# Minibinder design against the copper chaperone PCu(A)C

The target is PCu(A)C from Alphaproteobacteria: MNKVQLAAGLLGFSALTLSGCGESAPTEEVAPEAVPGLSVTDGRMVLAAVEGNPAAVYFNLAYDGDRGLALNRVAVEGAEDATFHQYGEMDFQVEMMEMSPSPLKKGTKLEFKPGSQHVMATGVSPDLKPGGTTEVTLIVSGGDKLSFPVEILAAGDAR

The starting design is a minibinder of 63 residues: MLTQAAKALIKYVEENGLEDKIDEIDPPELPWISKKLSPEYFKGYTIEDLREELREVKKYFEQ

This is the structural model for those sequences.
Amino acid sequence: MNKVQLAAGLLGFSALTLSGCGESAPTEEVAPEAVPGLSVTDGRMVLAAVEGNPAAVYFNLAYDGDRGLALNRVAVEGAEDATFHQYGEMDFQVEMMEMSPSPLKKGTKLEFKPGSQHVMATGVSPDLKPGGTTEVTLIVSGGDKLSFPVEILAAGDAR
Amino acid sequence: MLTQAAKALIKYVEENGLEDKIDEIDPPELPWISKKLSPEYFKGYTIEDLREELREVKKYFEQ
Repeated sequence: MNKVQLAAGLLGFSALTLSGCGESAPTEEVAPEAVPGLSVTDGRMVLAAVEGNPAAVYFNLAYDGDRGLALNRVAVEGAEDATFHQYGEMDFQVEMMEMSPSPLKKGTKLEFKPGSQHVMATGVSPDLKPGGTTEVTLIVSGGDKLSFPVEILAAGDAR
Repeated sequence: MLTQAAKALIKYVEENGLEDKIDEIDPPELPWISKKLSPEYFKGYTIEDLREELREVKKYFEQ
């Protein structure tokens, strides 16, 4: 019985596992400097096949805030410029145009993915390498910002 | 017979040593390249048309 009592005490410490599960309701990841209701998941940057050519940034965005906003601009740490792009809506043309600001209203979900709307990053620093990370910042109407990390992927690894 | 678009892409592939890496040229890089090279050769192309040209380019190098 002493082992059981000691084990109960150790199980109390082993409640670190249960604490892990209990505290794994990790209280709402607080998006740093966030736009209330705006969240981003699955951020990744795919480098170009040729160094110096544009890279692509992809992510999923959800907005559940009460204010009507617009997704205006984007910045990528380690790139000289970044813009939102899509393929033509009316006639498929070679991608030529920056997107108009995307409306964000309660319940909006936007998917930035290969073959669809995306961020095009130009002037990409050679210091950005596969397996690393960098930071992407979204700027919404009113000037508020949301930053999130992205994994850097090699050319051909787009997902 | 190769199109002018395919010929321009072949030259680009050779100049950049991409003969074994044609499948690594994804959007948005691919349409960006087409605009930079000779936009008149790619006028009216969709992304799917560009992919088809890359397929012809790949076949060219697989002779």

The site spans several target strands and the loops beside them. Binder helix 2 places Pro28 against target Ala56, His118 and Met120, while its Glu29 and Trp32 meet the target loop from Ala48 to Pro54. Binder Tyr12, Asn16 and Leu18 gather around Val50 of that loop. Elsewhere, binder Tyr45, Thr46, Ile47 and Leu50 cover a patch formed by target Tyr87, Phe92 and Val94.

All structures and binding outcomes here are computed, and none has been tested by experiment. The starting design is the first lead, and residues belong to the binder unless identified as the target's.

## Trial 1: E24W, E29M, W32F

With E24W, E29M and W32F, predicted affinity is much lower than for the starting design. Glu29 normally hydrogen-bonds to target Asn53 and the backbone of target Ala49 and Val50, which methionine cannot reproduce. Trp32 rests against target Asn53 and Pro54, and Glu24 against target Ala155 and Gly156. The variant has no reliable placement, so its new contacts are unknown.

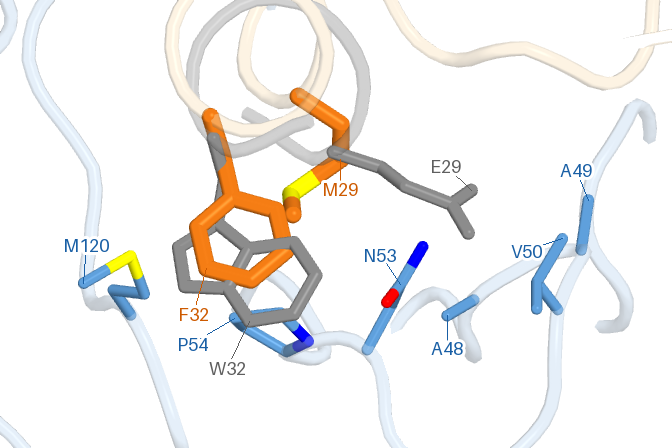
E29M and W32F near target Ala49, Val50, Asn53 and Pro54, with old side chains in gray, new ones in orange and target residues in blue. Here and below, any dashes link polar atoms that lie close in one sampled model; some don't hold up in repeat predictions, and the text doesn't count them.

## Trial 2: P28I, E29L, Y45F

P28I, E29L and Y45F decrease predicted affinity sharply. Leucine lacks the hydrogen-bonding group of Glu29, and isoleucine adds bulk where Pro28 meets the target strands. Loop residue Tyr45 pairs with target Val94 through its backbone, which phenylalanine could in principle still do. The missing carboxylate is a plausible cause, but the modeled complex is too uncertain to confirm it.

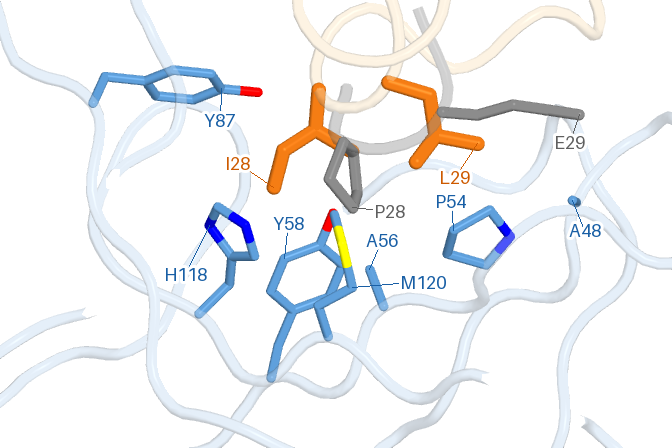
P28I and E29L with target Ala48, Ala56, His118 and Met120.

## Trial 3: Y12E, E24V, L50R

Y12E, E24V and L50R give far lower predicted affinity. In the current lead, Tyr12 of helix 1 covers target Val50 and hydrogen-bonds to target Asn53, Leu50 of helix 3 contacts target Val94, and Glu24 lies by target Ala155. Putting charges beside the two target valines probably spoils nonpolar packing, although no dependable structure emerges.

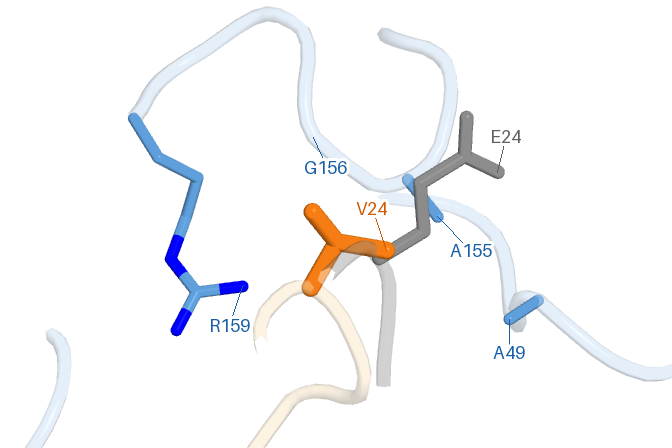
E24V beside target Ala49, Ala155, Gly156 and Arg159.

## Trial 4: P28K, W32D, R51K

After P28K, W32D and R51K, predicted affinity decreases steeply, and the binder's position becomes uncertain. Lysine brings a long, charged chain to the largely nonpolar seat of Pro28, while aspartate removes the broad ring that Trp32 lays against target Pro54. Arg51 has no consistent contact to lose, making it the least likely contributor.

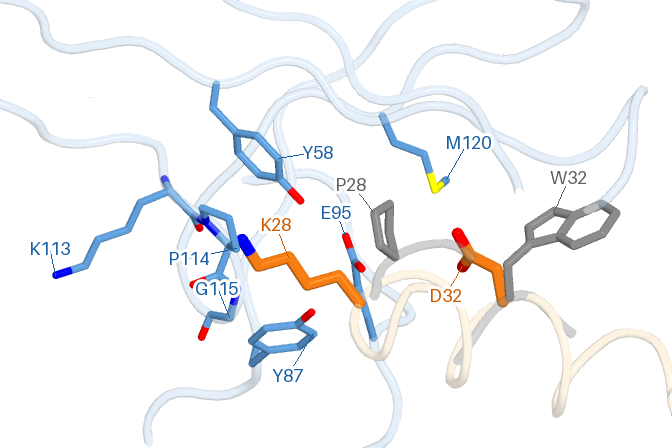
P28K and W32D, overlaid on the current lead's pose, with target Tyr58, Tyr87, Glu95 and Met120.

## Trial 5: D26S, E29S, I47R

Combining D26S, E29S and I47R makes predicted affinity much lower. Asp26 only grazes target Gly156 and Ala158, so the other changes seem more consequential. Serine is probably too short to reach the partners of Glu29, and arginine puts a charge where Ile47 meets the ring of target Tyr87. These inferences rest on the old contacts, since the new ones are unresolved.

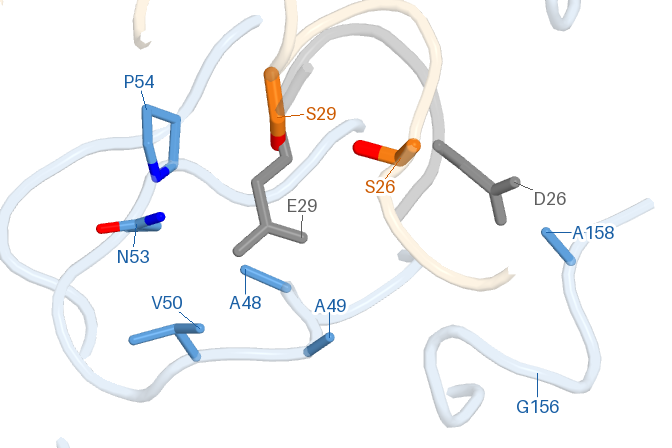
E29S and D26S with target Ala49, Val50, Asn53, Gly156 and Ala158.

## Trial 6: E24S, W32I, L50F

E24S, W32I and L50F bring a large decrease in predicted affinity, with no trustworthy binding geometry. Keeping Glu29 is therefore not enough. Isoleucine may cover target Asn53 and Pro54 less well than a flat indole, and phenylalanine may fit poorly against target Val94. Serine also shortens the side chain beside target Ala155.

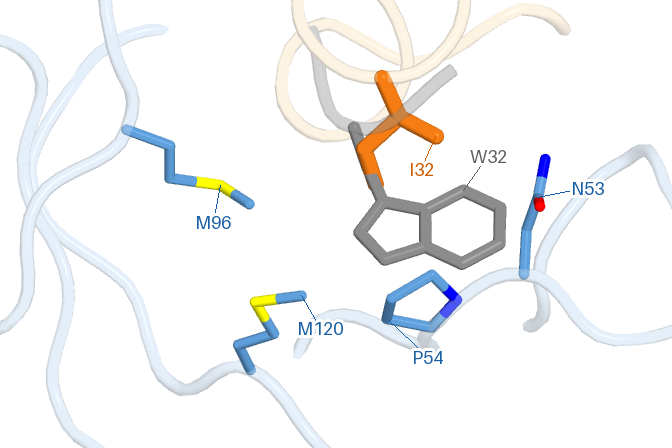
W32I near target Asn53, Pro54, Met96 and Met120.

## Trial 7: N16I, I25F, Y45T

With N16I, I25F and Y45T, predicted affinity is lower, though less drastically than in the preceding trials. Originally Asn16 contacts target Val50, Ile25 brushes target Ala49, and Tyr45 pairs with the backbone of target Val94. A branched threonine might alter the loop shape that supports this pairing, but the variant cannot be placed well enough to tell.

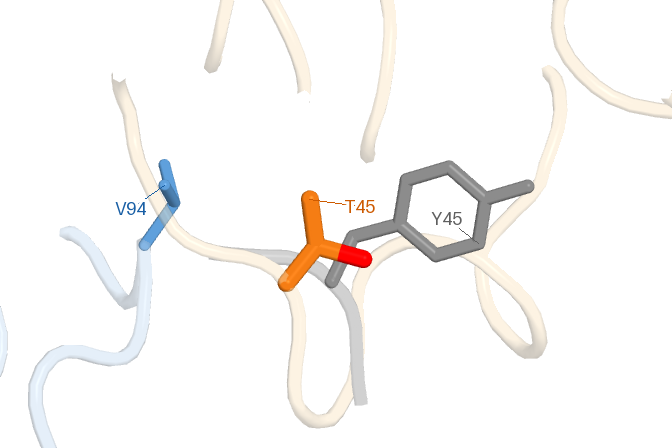
Y45T beside target Val94.

## Trial 8: Y12V, E24D, E29F

Y12V, E24D and E29F leave predicted affinity far lower and the interface undefined. Both Tyr12 and Glu29 hydrogen-bond to target Asn53, and neither replacement side chain can do so. That loss seems a likelier explanation than shortening the acid beside target Ala155. The starting design remains the current lead.

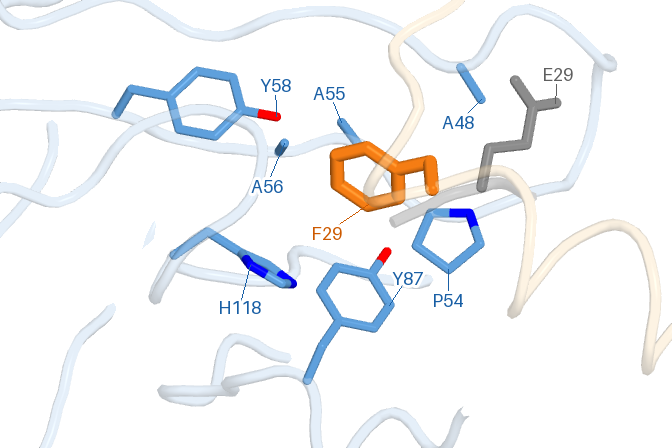
E29F with target Ala48, Pro54, Ala56, Tyr58 and His118.

## Trial 9: E24A, P31G, Y41N

With E24A, P31G and Y41N, predicted affinity increases. Ala24 retains contact with target Ala155 but gives up target Gly156. Pro31 lies against target Val94, whereas Gly31 only skims target Met96. Position 41 has no lasting contact before or after.

The gains appear nearby: Asp26 now leans on target Tyr58 and hydrogen-bonds to it, and the Pro27 backbone bonds to target Tyr87. A smaller residue at 24 and a freer backbone at 31 may let this segment settle differently, though no single change can be credited. All three carry forward into the current lead.

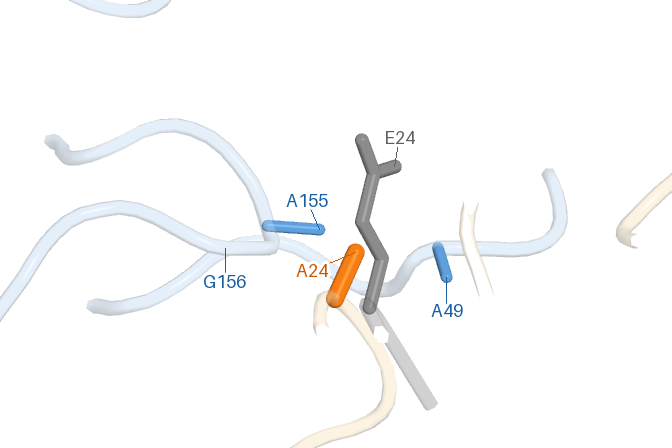
E24A beside target Ala49, Ala155 and Gly156.

## Trial 10: D26P, P28A, S34A

D26P, P28A and S34A leave predicted affinity essentially unchanged. Pro26 loses the bond to target Tyr58, keeps contact with target Val46 and reaches target Ala155, which Ala24 no longer contacts. Ala28 loses target Ala56, stays against target His118 and gains a backbone hydrogen bond to target Tyr87. Ala34 drops a marginal contact with target Val94. Gains and losses may cancel, and the changes are not kept.

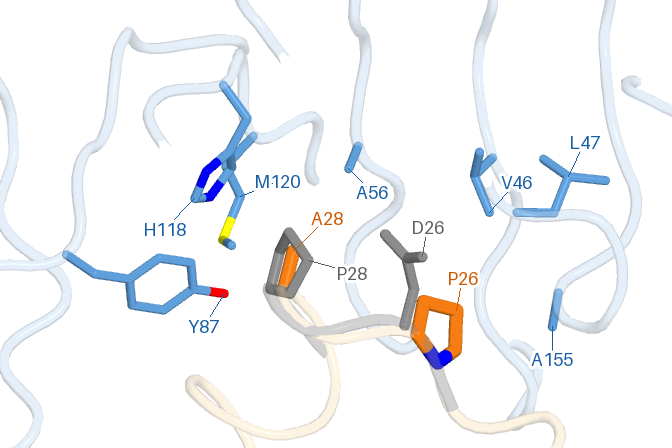
P28A and D26P with target Val46, Ala56, Tyr87, His118 and Ala155.

## Trial 11: P27I, E29L, L50F

P27I, E29L and L50F decrease predicted affinity greatly, leaving no credible arrangement of the complex. Pro27 sits against target Gly115, and its ring may help orient the backbone toward target Tyr87. Isoleucine removes that constraint, while leucine again forfeits the hydrogen bonds of Glu29 and phenylalanine enlarges the residue facing target Val94.

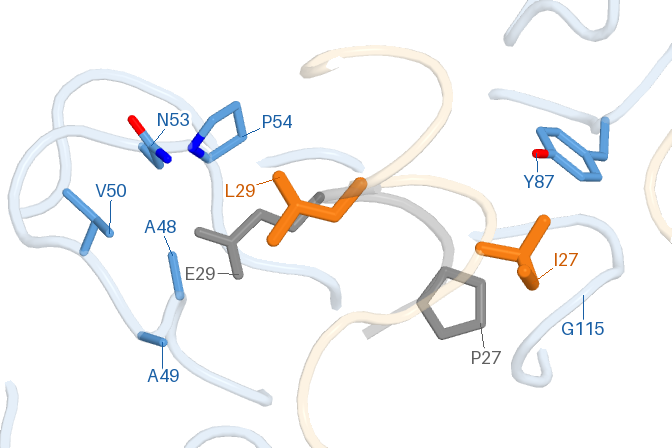
E29L and P27I with target Ala49, Val50, Asn53, Tyr87 and Gly115.

## Trial 12: Y12I, Y45R, I47M

For Y12I, Y45R and I47M, predicted affinity is much lower. Here the new contacts can be read. Ile12 loses both target Val50 and target Asn53. Arg45 lies against target Phe92 and pairs with its backbone instead of that of target Val94, while Met47 contacts target Tyr87 and Phe92.

Asp26 also gains a salt bridge to target Arg159, and Trp32 reaches target Met120. These additions apparently cannot offset the lost tyrosine contacts or the shifted backbone pairing.

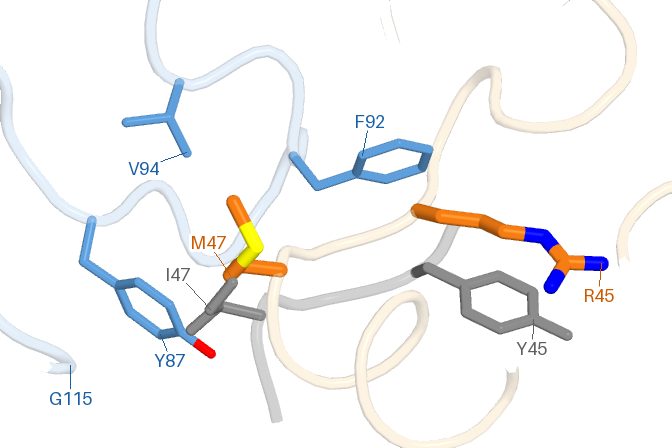
I47M and Y45R with target Tyr87, Phe92, Val94 and Gly115.

## Trial 13: L18K, E29S, I47V

L18K, E29S and I47V produce a steep decrease in predicted affinity. Two changes affect the same target loop: lysine replaces a nonpolar neighbor of target Val50, and serine shortens the side chain that bonds to the loop's backbone. Valine also offers less surface to target Tyr87. Each could contribute, but the model does not settle on a binding mode.

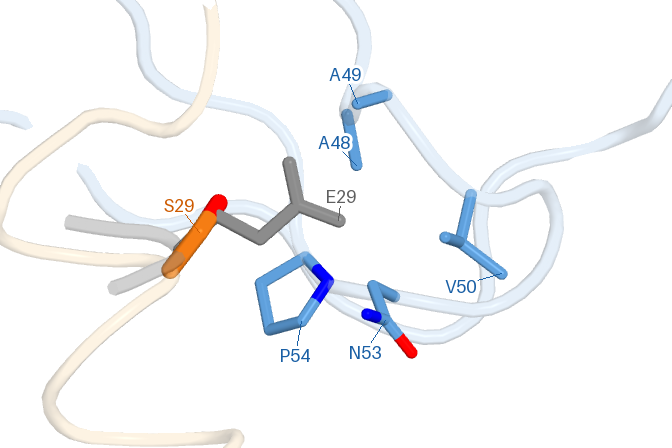
E29S beside target Ala48, Ala49, Val50, Asn53 and Pro54.

## Trial 14: A24L, D26M, Y45L

With A24L, D26M and Y45L, predicted affinity is far lower and the docking is unreliable. Leu24 may crowd target Ala155, and Leu45 may disturb the loop paired with target Val94. Methionine cannot keep the Asp26 bond to target Tyr58, but trial 10 tolerates that loss, so it is unlikely to be the whole explanation.

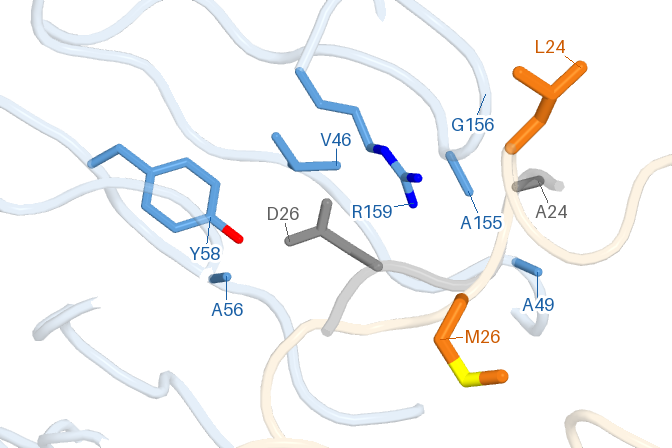
D26M and A24L with target Val46, Tyr58, Ala155 and Gly156.

## Trial 15: D23Q, A24M, D26M

D23Q, A24M and D26M decrease predicted affinity sharply. All lie in one binder loop, where Asp23 grazes target Gly156, Ala24 meets target Ala155, and Asp26 contacts target Val46 and Tyr58. The new contacts cannot be assigned, but the result suggests that this loop accommodates long side chains poorly.

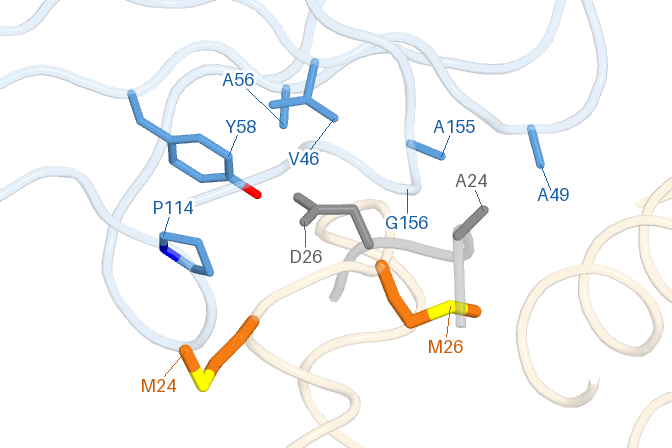
D26M and A24M with target Val46, Ala49, Tyr58 and Ala155.

## Trial 16: I33R, T46I, R51A

After I33R, T46I and R51A, predicted affinity is much lower, with no well-defined complex. Ile33, Thr46 and Arg51 make only glancing contact with target Asn53, Val94 and Gly115, respectively. The contacts do not explain so large a decrease; an effect on the binder's own fold is possible.

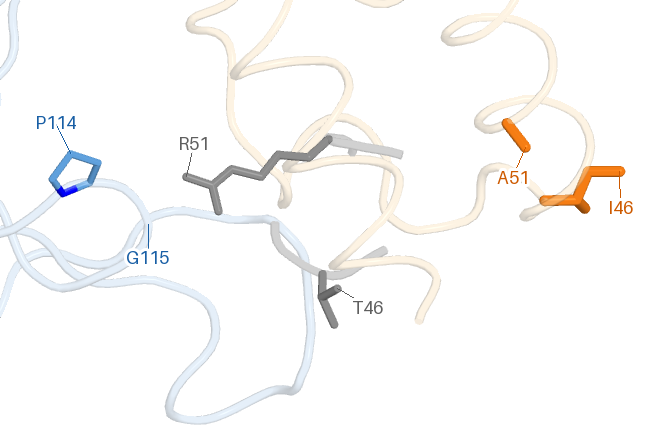
T46I and R51A, overlaid on the current lead's pose, with target Pro114 and Gly115.

## Trial 17: P27H, E29Y, I47T

P27H, E29Y and I47T result in far lower predicted affinity. Tyrosine can form hydrogen bonds, but its bulky ring is a poor substitute for a carboxylate facing the target backbone. Histidine replaces the compact proline by target Gly115, and threonine makes the partner of target Tyr87 more polar. The placement is doubtful and the effects cannot be separated.

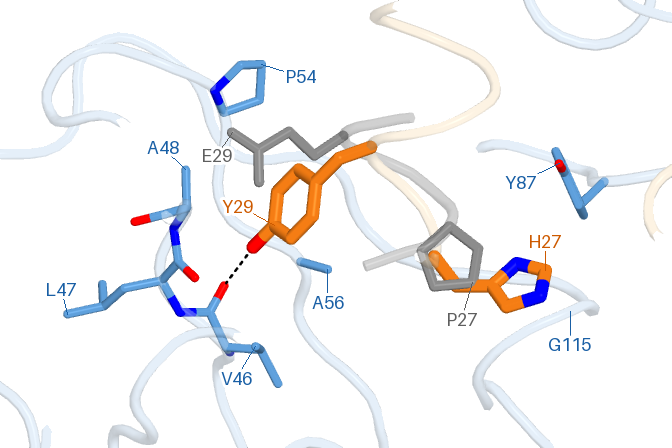
E29Y and P27H with target Ala48, Pro54, Ala56, Tyr87 and Gly115.

## Trial 18: E14K, P28V, E52K

With E14K, P28V and E52K, predicted affinity is higher, and all three changes are kept. Where Pro28 contacts target Ala56 and His118, Val28 also reaches target Met96 and Met120 and makes a backbone hydrogen bond to target Tyr87.

Valine plausibly fills this nonpolar patch more fully, and unlike proline it has a backbone NH. Positions 14 and 52 have no persistent target contact before or after, but their charge reversals could affect electrostatics or helix stability, so valine cannot take sole credit.

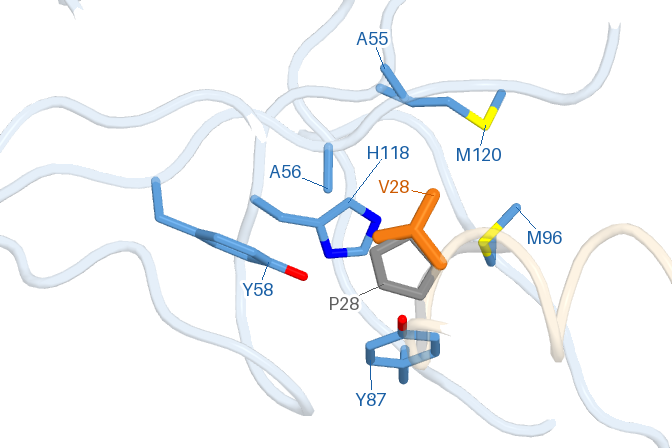
P28V among target Ala56, Tyr87, Met96, His118 and Met120.

## The best design

The best design comes from trial 18 and carries E14K, E24A, P28V, P31G, Y41N and E52K. Its predicted affinity is much higher than that of the starting design. Its interface is modeled with confidence and also includes a backbone hydrogen bond between Ala24 and target Gly156 and a salt bridge between Lys35 and target Glu95.

Final sequence: MLTQAAKALIKYVKENGLEDKIDAIDPVELGWISKKLSPENFKGYTIEDLRKELREVKKYFEQ

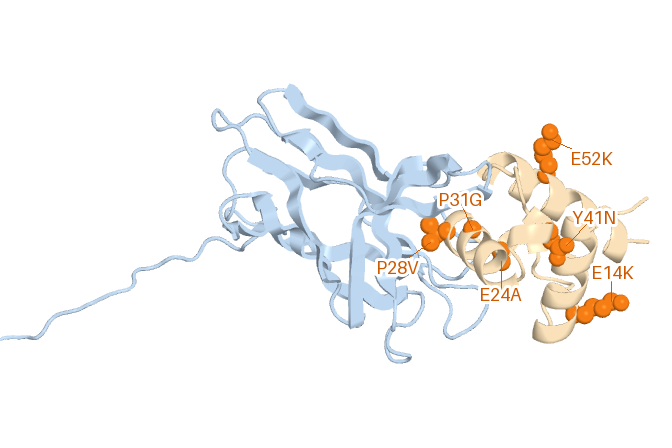
The final complex, with the target in pale blue, the binder in pale orange and side chains that differ from the start as orange spheres.

## What this target wants from a binder

Every trial combines changes, so preferences at single positions are inferences. The predictions favor an interface centered on binder helix 2: proline at 27, a compact nonpolar residue at 28, glutamate at 29 to bond with the target loop, and tryptophan at 32 over target Pro54. Every variant lacking Glu29 has much lower predicted affinity. At 28, valine appears in the best design, proline and alanine seem tolerated, and isoleucine remains unresolved because it is tried only alongside loss of Glu29.

Around this center, the predictions favor Tyr12 by target Asn53, Leu18 by target Val50, and aliphatic Ile47 and Leu50 against target Tyr87 and Val94, with Tyr45 holding its backbone pairing. The loop before helix 2 does best with alanine at 24 and aspartate or proline at 26. The models argue against long side chains in that loop, charges at the nonpolar contacts, and trading the hydrogen bonds of Tyr12 or Glu29 for hydrophobic surface.